# Fitting a nanobody to the strands of YabP

An exposed stretch of β-strand poses a mixed chemical problem: hydrophobic side chains lie beside charged ones and beside backbone groups that need hydrogen-bond partners. A binder has to cover the first without depriving the others of water or a substitute for it. Here the target is the sporulation protein YabP, from the Terrabacteria group, and the binder is a nanobody. All structures and effects on binding come from prediction, so they are plausible estimates and not measurements.

Target sequence: MDNRLESVTLISEIKLNDRKKVSLSGLKKLVSFDPEEFVMDTNLGPLVLKGSNLEIVKLDIIDGNLQIKGKINSLVYLDGKDSKKDNGILAKLFK

Starting nanobody: QVQLQESGGGLVQAGGSLRLSCAASGSISRFNIMGWYRQAPGKQRELVAHSIGGSNTDYADSVKGRFTISRDNAKNTVYLQMNSLKPEDTAVYYCNALRARRGYPVDEYWGQGTQVTVSS

Predicted complex (target, then binder):
């Protein structure tokens, strides 16, 4: 039995245009957001996007697609070690 | 707990119009995103329209120019005006709302759905 269905469910892409627009797929959950920070759970793990004047352009919570506009400063995946260092913040956001 | 209740569905001939309503049990001004999804028999639920923030709207390509989402804060209701209906629009339509607050997880709410059937 091949694993074709499992590889499709693991697809996660991020497209960054001009530091002003991010399109991402593979979103499992939009955990929190405000104009400076998006916290997301994705097929590839937790992801934090930071910037300024951030606004949602499109959100499809079934297909897991999200488009954000604003000034993009950083996109950081949080591995298990990084998640422990940020336990207080993530724990509060997931309560 | 916030409750969302859809209404306005029914049977309509192709080319006709319907307006769906989604009444919230509290103020809708607190929701950053409200919108409509739909699910046809044997298909995955799909996004139809969003009302995002103060004035941004977005639509699925298949409904652009035919459907309009709007909010009425005084009635705590979100509408989906559906014009030029096609048999392909037949589905259960679901209202969805998201609330974001600084320091808290996003709250996600769904209605129970209203059936729209478009006959040819």
């Amino acid at each position: 039995m091949d694993n074709r269905l499992e590889s499709v469910t693991l697809i996660s892409e991020i497209k960054l245009n001009d530091r002003k627009k991010v399109s991402l797929s593979g979103l499992k959950k939009l955990v929190s957001f405000d104009p400076e920070e998006f916290v997301m759970d994705t097929n590839l793990g937790p992801l934090v996007l930071k910037g300024s004047n951030l606004e949602i352009v499109k959100l499809d919570i079934i297909d897991g697609n999200l488009q954000i506009k604003g000034k993009i400063n950083s996109l950081v995946y949080l591995d298990g070690k990084d998640s422990k260092k940020d336990n207080g913040i993530l724990a509060k956001l997931f309560k | 707990q916030v409750q969302l209740q859809e209404s306005g569905g029914g049977l309509v001939q192709a080319g006709g119009s319907l307006r769906l309503s989604c009444a919230a049990s509290g103020s809708i001004s607190r929701f950053n995103i409200m919108g409509w999804y739909r699910q046809a028999p044997g298909k995955q639920r799909e996004l139809v329209a969003h009302s995002i923030g103060g004035s941004n709207t977005d639509y699925a390509d298949s409904v652009k120019g035919r459907f309009t989402i709007s909010r009425d804060n005084a009635k705590n209701t979100v509408y989906l005006q559906m014009n030029s209906l096609k048999p392909e629009d037949t589905a259960v339509y679901y209202c969805n709302a998201l609330r974001a607050r600084r320091g808290y997880p996003v709250d996600e709410y769904w209605g129970q759905g209203t059936q729209v059937t478009v006959s040819s």

Numbering runs sequentially along each chain, with no antibody scheme. Every substitution is made in the nanobody, and each mutant is built on and compared with the running best, initially the starting design.

## 1. P105S

Q: The binder's P105, in CDR3, rests against L93 and F94 near the target's C-terminus. What does P105S do?

A: Predicted affinity stays about the same, and the starting design is kept. Serine only grazes target V31 and S32, and binder Q44 loses its hydrogen bond to target D63. Neither that bond nor the proline's packing appears essential.

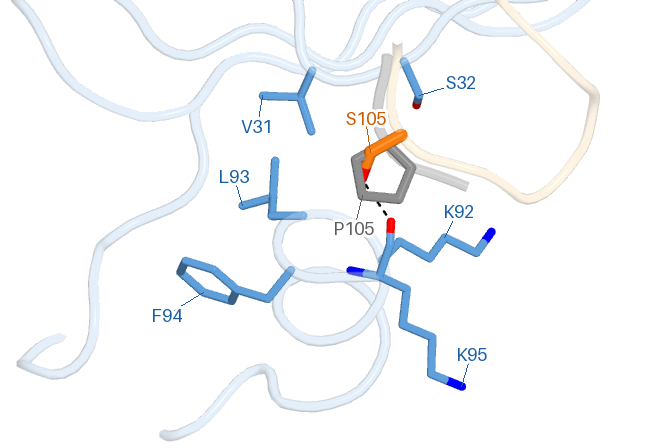
P105S near target V31, S32, L93 and F94, with the old side chain gray, the new one orange and target residues blue. Only one of the repeated predictions is pictured each time, with dashes for its possible hydrogen bonds; the description keeps to bonds found in a majority of the models.

## 2. D58G

Q: In CDR2, binder D58 lightly brushes target V57 and K58. What follows from removing its side chain with D58G?

A: No appreciable change in binding is predicted, so the running best stands. Glycine makes no lasting contact with the target. Despite the opposite charge nearby, the aspartate probably contributes little.

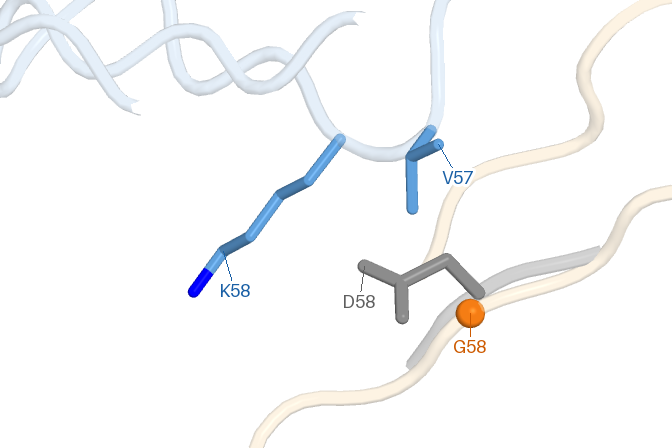
D58G beside target V57 and K58.

## 3. R102Y

Q: Binder R102, in CDR3, forms salt bridges with target D34 and E36. How does R102Y fare?

A: Predicted affinity decreases, and the mutant is set aside. Tyrosine lies against target D34 but cannot pair charges with it, which likely explains the loss. The hydrogen bond from binder Q44 to target D63 also goes, though mutant 1 tolerates that.

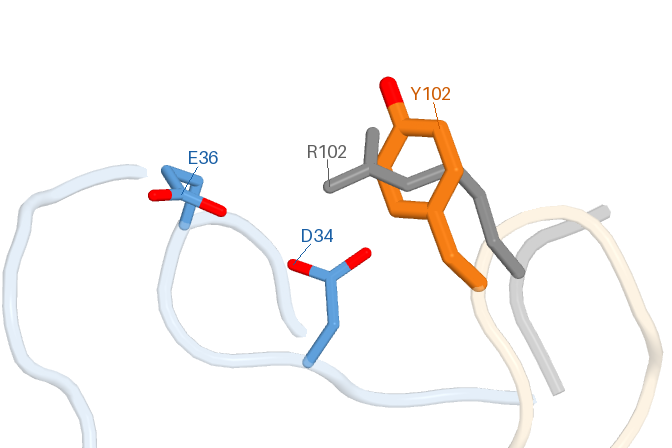
R102Y beside target D34 and E36.

## 4. I52V and L98E

Q: Binder I52 in CDR2 packs against target I56, while binder L98 in CDR3 skims target L59 and I61. What happens with I52V and L98E together?

A: The pair is predicted to weaken binding greatly and is dropped. No reliable bound arrangement emerges, so there are no new contacts to read. A carboxylate beside hydrophobic residues is a plausible cause, but so is the shorter reach of valine, and this mutant cannot separate them.

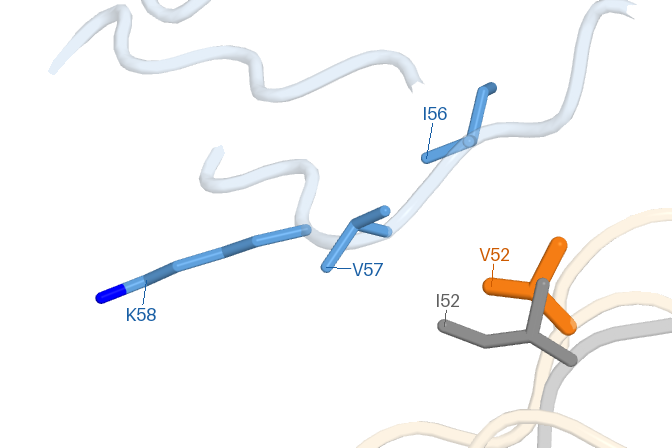
I52V near target I56, V57 and K58.

## 5. E108V

Q: The binder's E108, in CDR3, lies against target I61. What is the effect of E108V?

A: Predicted affinity increases, making this the running best. Valine has only slight contact with target I61, and binder R102 loses its salt bridge to target D34, so added contact does not explain the gain. It may come from removing a charge, which is costly to shield from water, from beside a hydrophobic side chain.

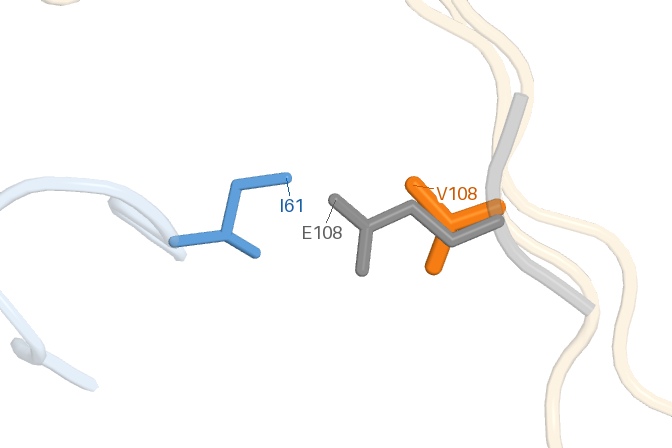
E108V beside target I61.

## 6. N56D and Y104K

Q: Binder N56 in CDR2 grazes target E55 and I56, and binder Y104 in CDR3 grazes target V31 and S32. What comes of N56D with Y104K?

A: Together they leave predicted affinity essentially unchanged, and neither is kept. The aspartate sits near the like charge of target E55, while the lysine stays in light contact with target V31 and S32. Both positions may be peripheral enough to tolerate charge, although opposing effects could cancel.

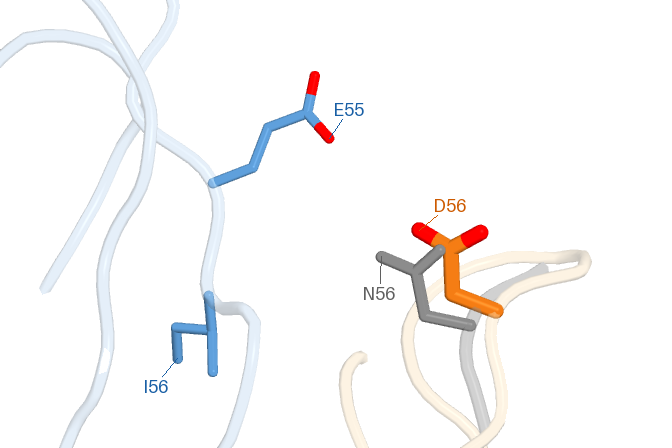
N56D near target E55 and I56.

## 7. H50W and A100T

Q: Binder H50 in CDR2 hydrogen-bonds to the backbone of target L59, and binder A100 in CDR3 sits against target F33. How does the design respond to H50W with A100T?

A: Predicted affinity decreases sharply, and the running best is retained. Tryptophan loses the hydrogen bond and hardly reaches target L59, while threonine still meets target F33. Packing also disappears between binder Y37 and target I61, and between binder D58 and target K58. The bulky indole may push the surfaces apart, but the threonine could share the blame.

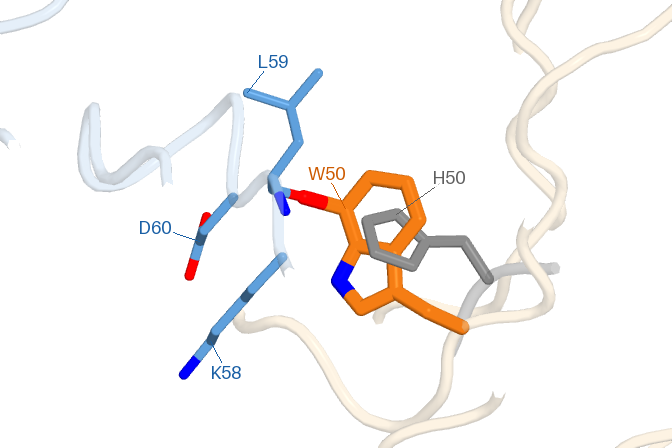
H50W near target K58, L59 and D60.

## 8. N32S

Q: In CDR1, binder N32 leans on target F33. What does the smaller side chain of N32S do?

A: Binding is predicted to be about as strong as before, and asparagine stays. Serine also rests on target F33, suggesting that this contact does not require the amide.

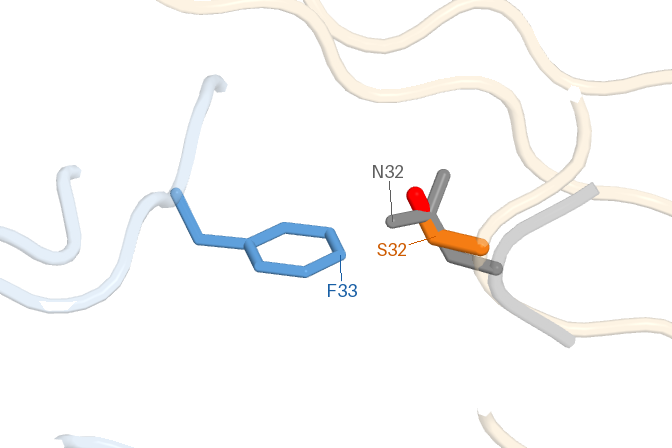
N32S beside target F33.

## 9. V108G

Q: Binder V108 makes only glancing contact with target I61. What results from V108G?

A: This substitution is predicted to weaken binding, so valine remains. Glycine has no sustained target contact. Removing charge is apparently not the whole story here: even light hydrophobic cover may help, and glycine may also loosen the loop.

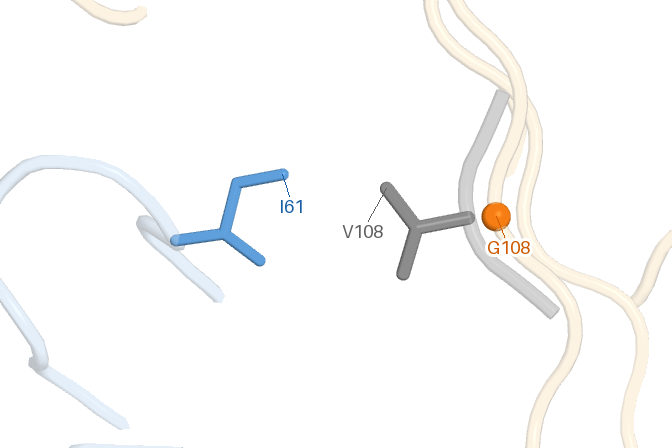
V108G beside target I61.

## 10. D58Y

Q: In the running best, binder D58 lies against target K58. How does D58Y change things?

A: The mutant is predicted to strengthen binding and becomes the running best, alongside V108. Tyrosine packs along target K58 and hydrogen-bonds to it, and binder L47 now meets that lysine too. Binder I33 and I52 lose packing with target I56 and V57, respectively. Lysine has a long hydrocarbon stem, and an aromatic ring probably covers it better than aspartate can.

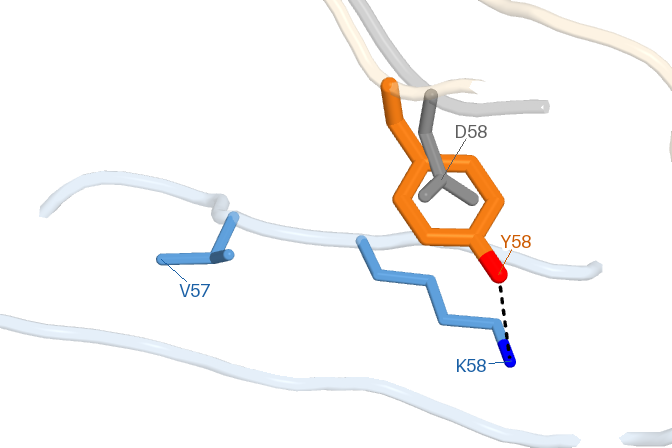
D58Y beside target V57 and K58.

## 11. V106W

Q: Binder V106, in CDR3, packs against target V31, S32 and F33, and its backbone hydrogen-bonds to that of V31. What does V106W bring?

A: Predicted affinity holds roughly level, so the mutant is not adopted. Tryptophan instead meets target K29, L30 and I61. Binder I33 and I52 gain packing on target F33, and binder N56 bonds to the backbone of target I56, while binder Y58 loses its hydrogen bond to target K58. The new contacts seem to offset those surrendered.

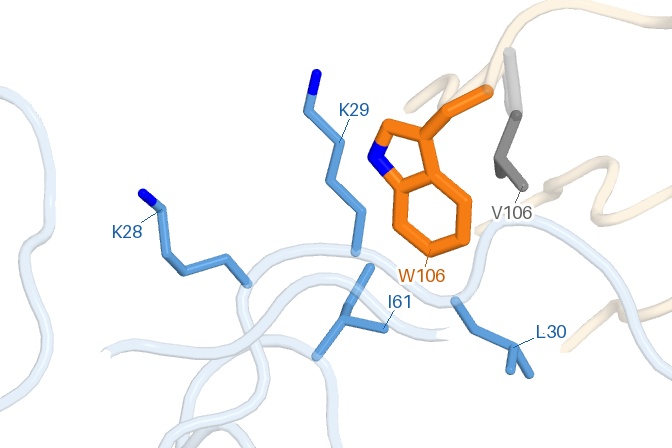
V106W near target K29, L30 and I61, with the old binder laid onto the new pose.

## 12. Y58T and R102P

Q: Binder Y58 packs against and hydrogen-bonds to target K58, while binder R102 now has no persistent target contact. What follows from Y58T with R102P?

A: Weaker binding is predicted, and both are discarded. Threonine still touches target K58 and bonds to the backbone of target V57, but binder L47 no longer reaches the lysine. Proline finds no stable partner. Losing the ring could be responsible, as could proline's constraint on CDR3.

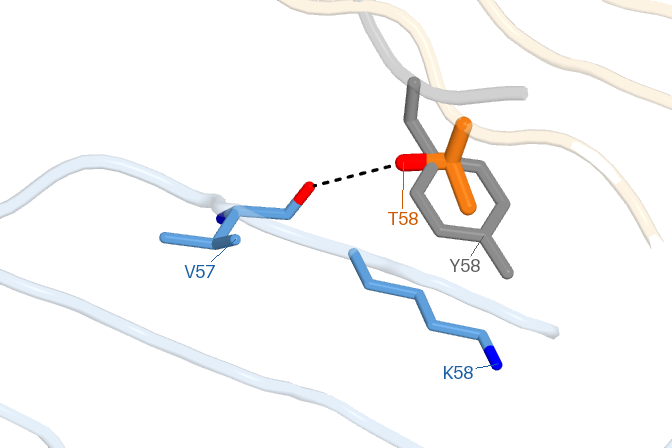
Y58T beside target V57 and K58.

## 13. N32H

Q: Binder N32 still rests on target F33. What happens when N32H puts a ring there?

A: The running best stays, since predicted affinity hardly moves. Histidine packs on target F33 as asparagine and serine do, so this position appears fairly indifferent among these polar side chains.

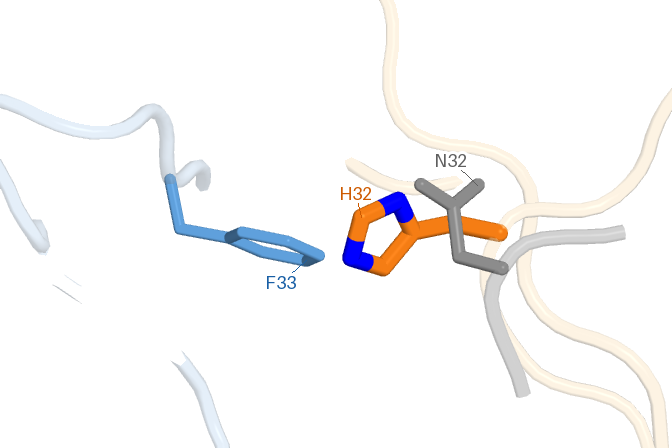
N32H beside target F33.

## 14. D107E

Q: Binder D107, in CDR3, has no regular partner on the target. What is the outcome of D107E?

A: The substitution is predicted to be neutral for binding and is not carried forward. Glutamate likewise stays clear of the target, so the extra length probably has nothing to act on. Binder I33 regains contact with target I56, without evident benefit.

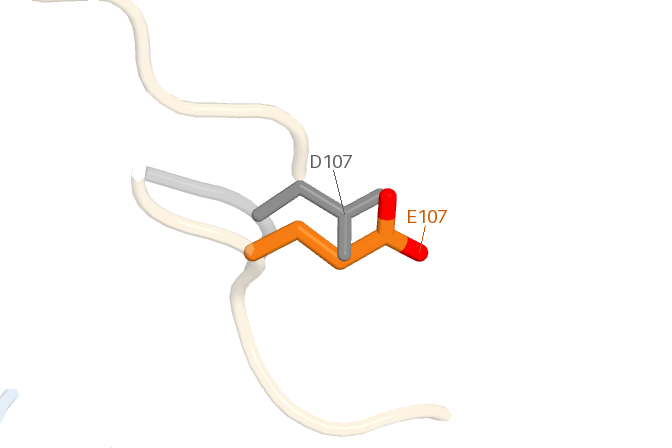
D107E, with no target residue close enough to be drawn.

## 15. Y58F

Q: Binder Y58 both covers target K58 and hydrogen-bonds to it. What does removing the hydroxyl with Y58F do?

A: Predicted affinity is much the same, and tyrosine is retained. Phenylalanine keeps the packing without the hydrogen bond. This suggests that the ring supplies most of the predicted gain in mutant 10.

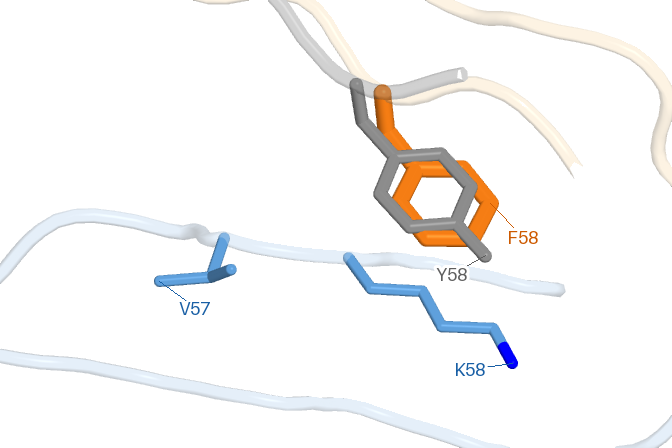
Y58F beside target V57 and K58.

## 16. N32S

Q: Binder N32 packs on target F33 in a design that now carries Y58 and V108. How does N32S fare in this setting?

A: Again the model predicts no real shift in affinity, and the running best is unchanged. This time serine only brushes target F33, implying that little depends on close packing from this position.

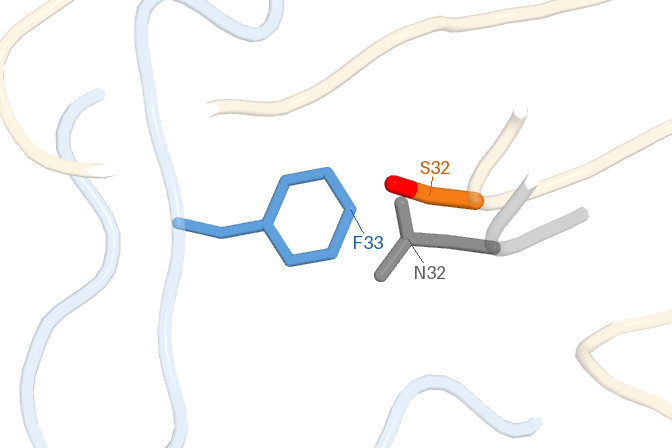
N32S beside target F33.

## 17. R102N and V106K

Q: Binder R102 lacks a steady partner, while binder V106 packs on target V31, S32 and F33 and pairs backbones with V31. What do R102N and V106K do together?

A: Predicted affinity decreases, so neither is kept. The binder shifts on the target, asparagine just reaches target V31, and lysine makes no lasting contact. Losing the hydrophobic side chain and backbone bond at 106 is a likely cause, though the substitution at 102 may contribute.

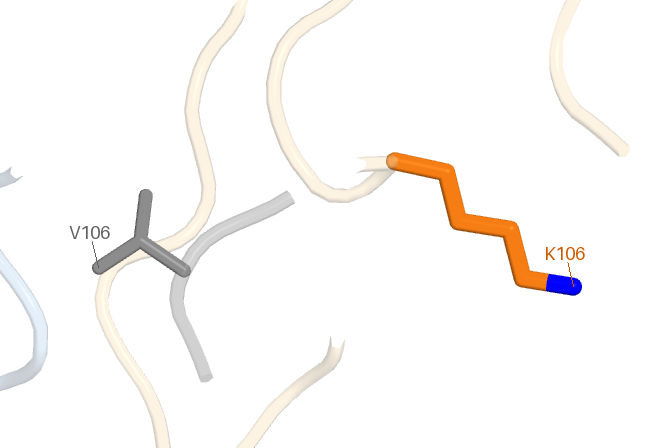
V106K, with the old binder laid onto the new pose and no target residue close enough to be drawn.

## 18. V106W and V108L

Q: Binder V106 lies along target V31 to F33 with its backbone bond to V31, and binder V108 skims target I61. What comes of V106W with V108L?

A: The combination is predicted to strengthen binding, and both join Y58 in the running best. Tryptophan packs on target K29 and V31 and hydrogen-bonds to the backbone of L30, while leucine packs properly against target I61. As in mutant 11, binder I33 and I52 gain target F33, binder N56 bonds to the backbone of target I56, and binder Y58 loses its hydrogen bond.

Since V106W alone is neutral in the predictions, V108L makes the difference, plausibly through its longer hydrophobic reach. Whether it would help without the tryptophan is untested.

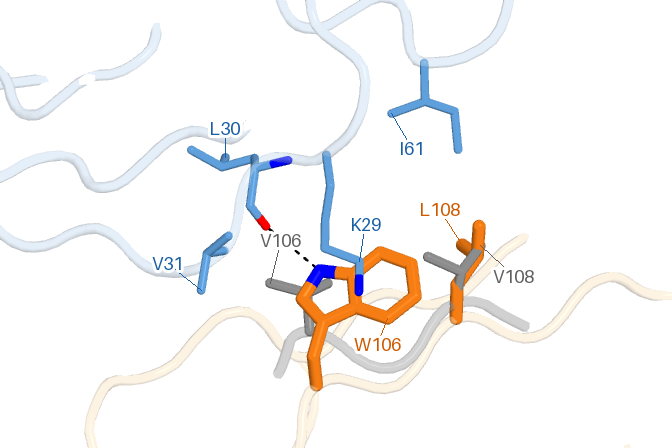
V106W and V108L near target K29, L30, V31 and I61, with the old binder laid onto the new pose.

## 19. A100F

Q: Binder A100 now sits against target L30 and F33, with a backbone-to-backbone hydrogen bond to F33. What is the effect of A100F?

A: Predicted affinity decreases, and alanine stays. Phenylalanine touches the same residues but loses the backbone bond. Binder W106 gains packing on target L30 and I61, yet binder I33 and I52 lose target F33, and binder R102 loses its restored salt bridge to target D34. The ring probably crowds a spot where a small residue lets the backbones approach.

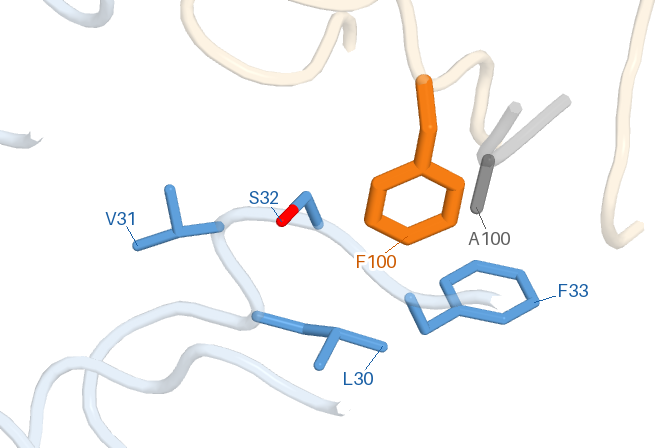
A100F near target L30, V31, S32 and F33.

## The overall best design

Mutant 18 is the overall best, differing from the start by D58Y, V106W and E108L. Its predicted affinity is far higher than the starting design's, and its interface is modelled with confidence.

Final nanobody: QVQLQESGGGLVQAGGSLRLSCAASGSISRFNIMGWYRQAPGKQRELVAHSIGGSNTYYADSVKGRFTISRDNAKNTVYLQMNSLKPEDTAVYYCNALRARRGYPWDLYWGQGTQVTVSS

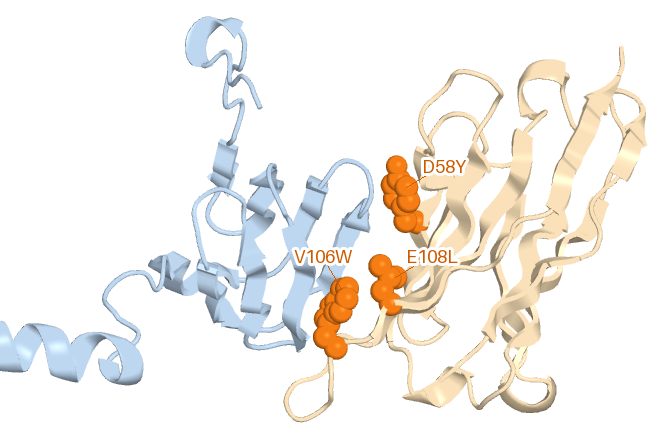
The final complex, with the target pale blue, the binder pale orange and the side chains that differ from the start as orange spheres.

## What YabP wants from a binder

The predictions favor hydrophobic cover for target I61 and I62. Binder Y37 and W110 pack on both, and Q44 and R45 on I62, although these framework positions are never varied. Binder position 108 completes the cover of I61 with an aliphatic side chain, best leucine when paired with W106. At binder position 58, an aromatic ring against target K58 is favored, with the hydroxyl optional.

The modelled interface also relies on the target's backbone, where binder Y37, H50, N56, A100 and W106 hydrogen-bond to target I61, L59, I56, F33 and L30, respectively. A small residue at 100 appears to preserve that approach, with binder I33 and I52 gathered around target F33. Arginine at 102 suits the acidic patch, finally pairing with target D34 and E37, though its salt bridges come and go. Binder positions 32, 105 and 107 tolerate the substitutions tried.

The predictions disfavor glutamate or glycine at 108, phenylalanine at 100 and tyrosine at 102. They also warn against L98E, H50W and V106K, with less certainty because each is tested only alongside another substitution.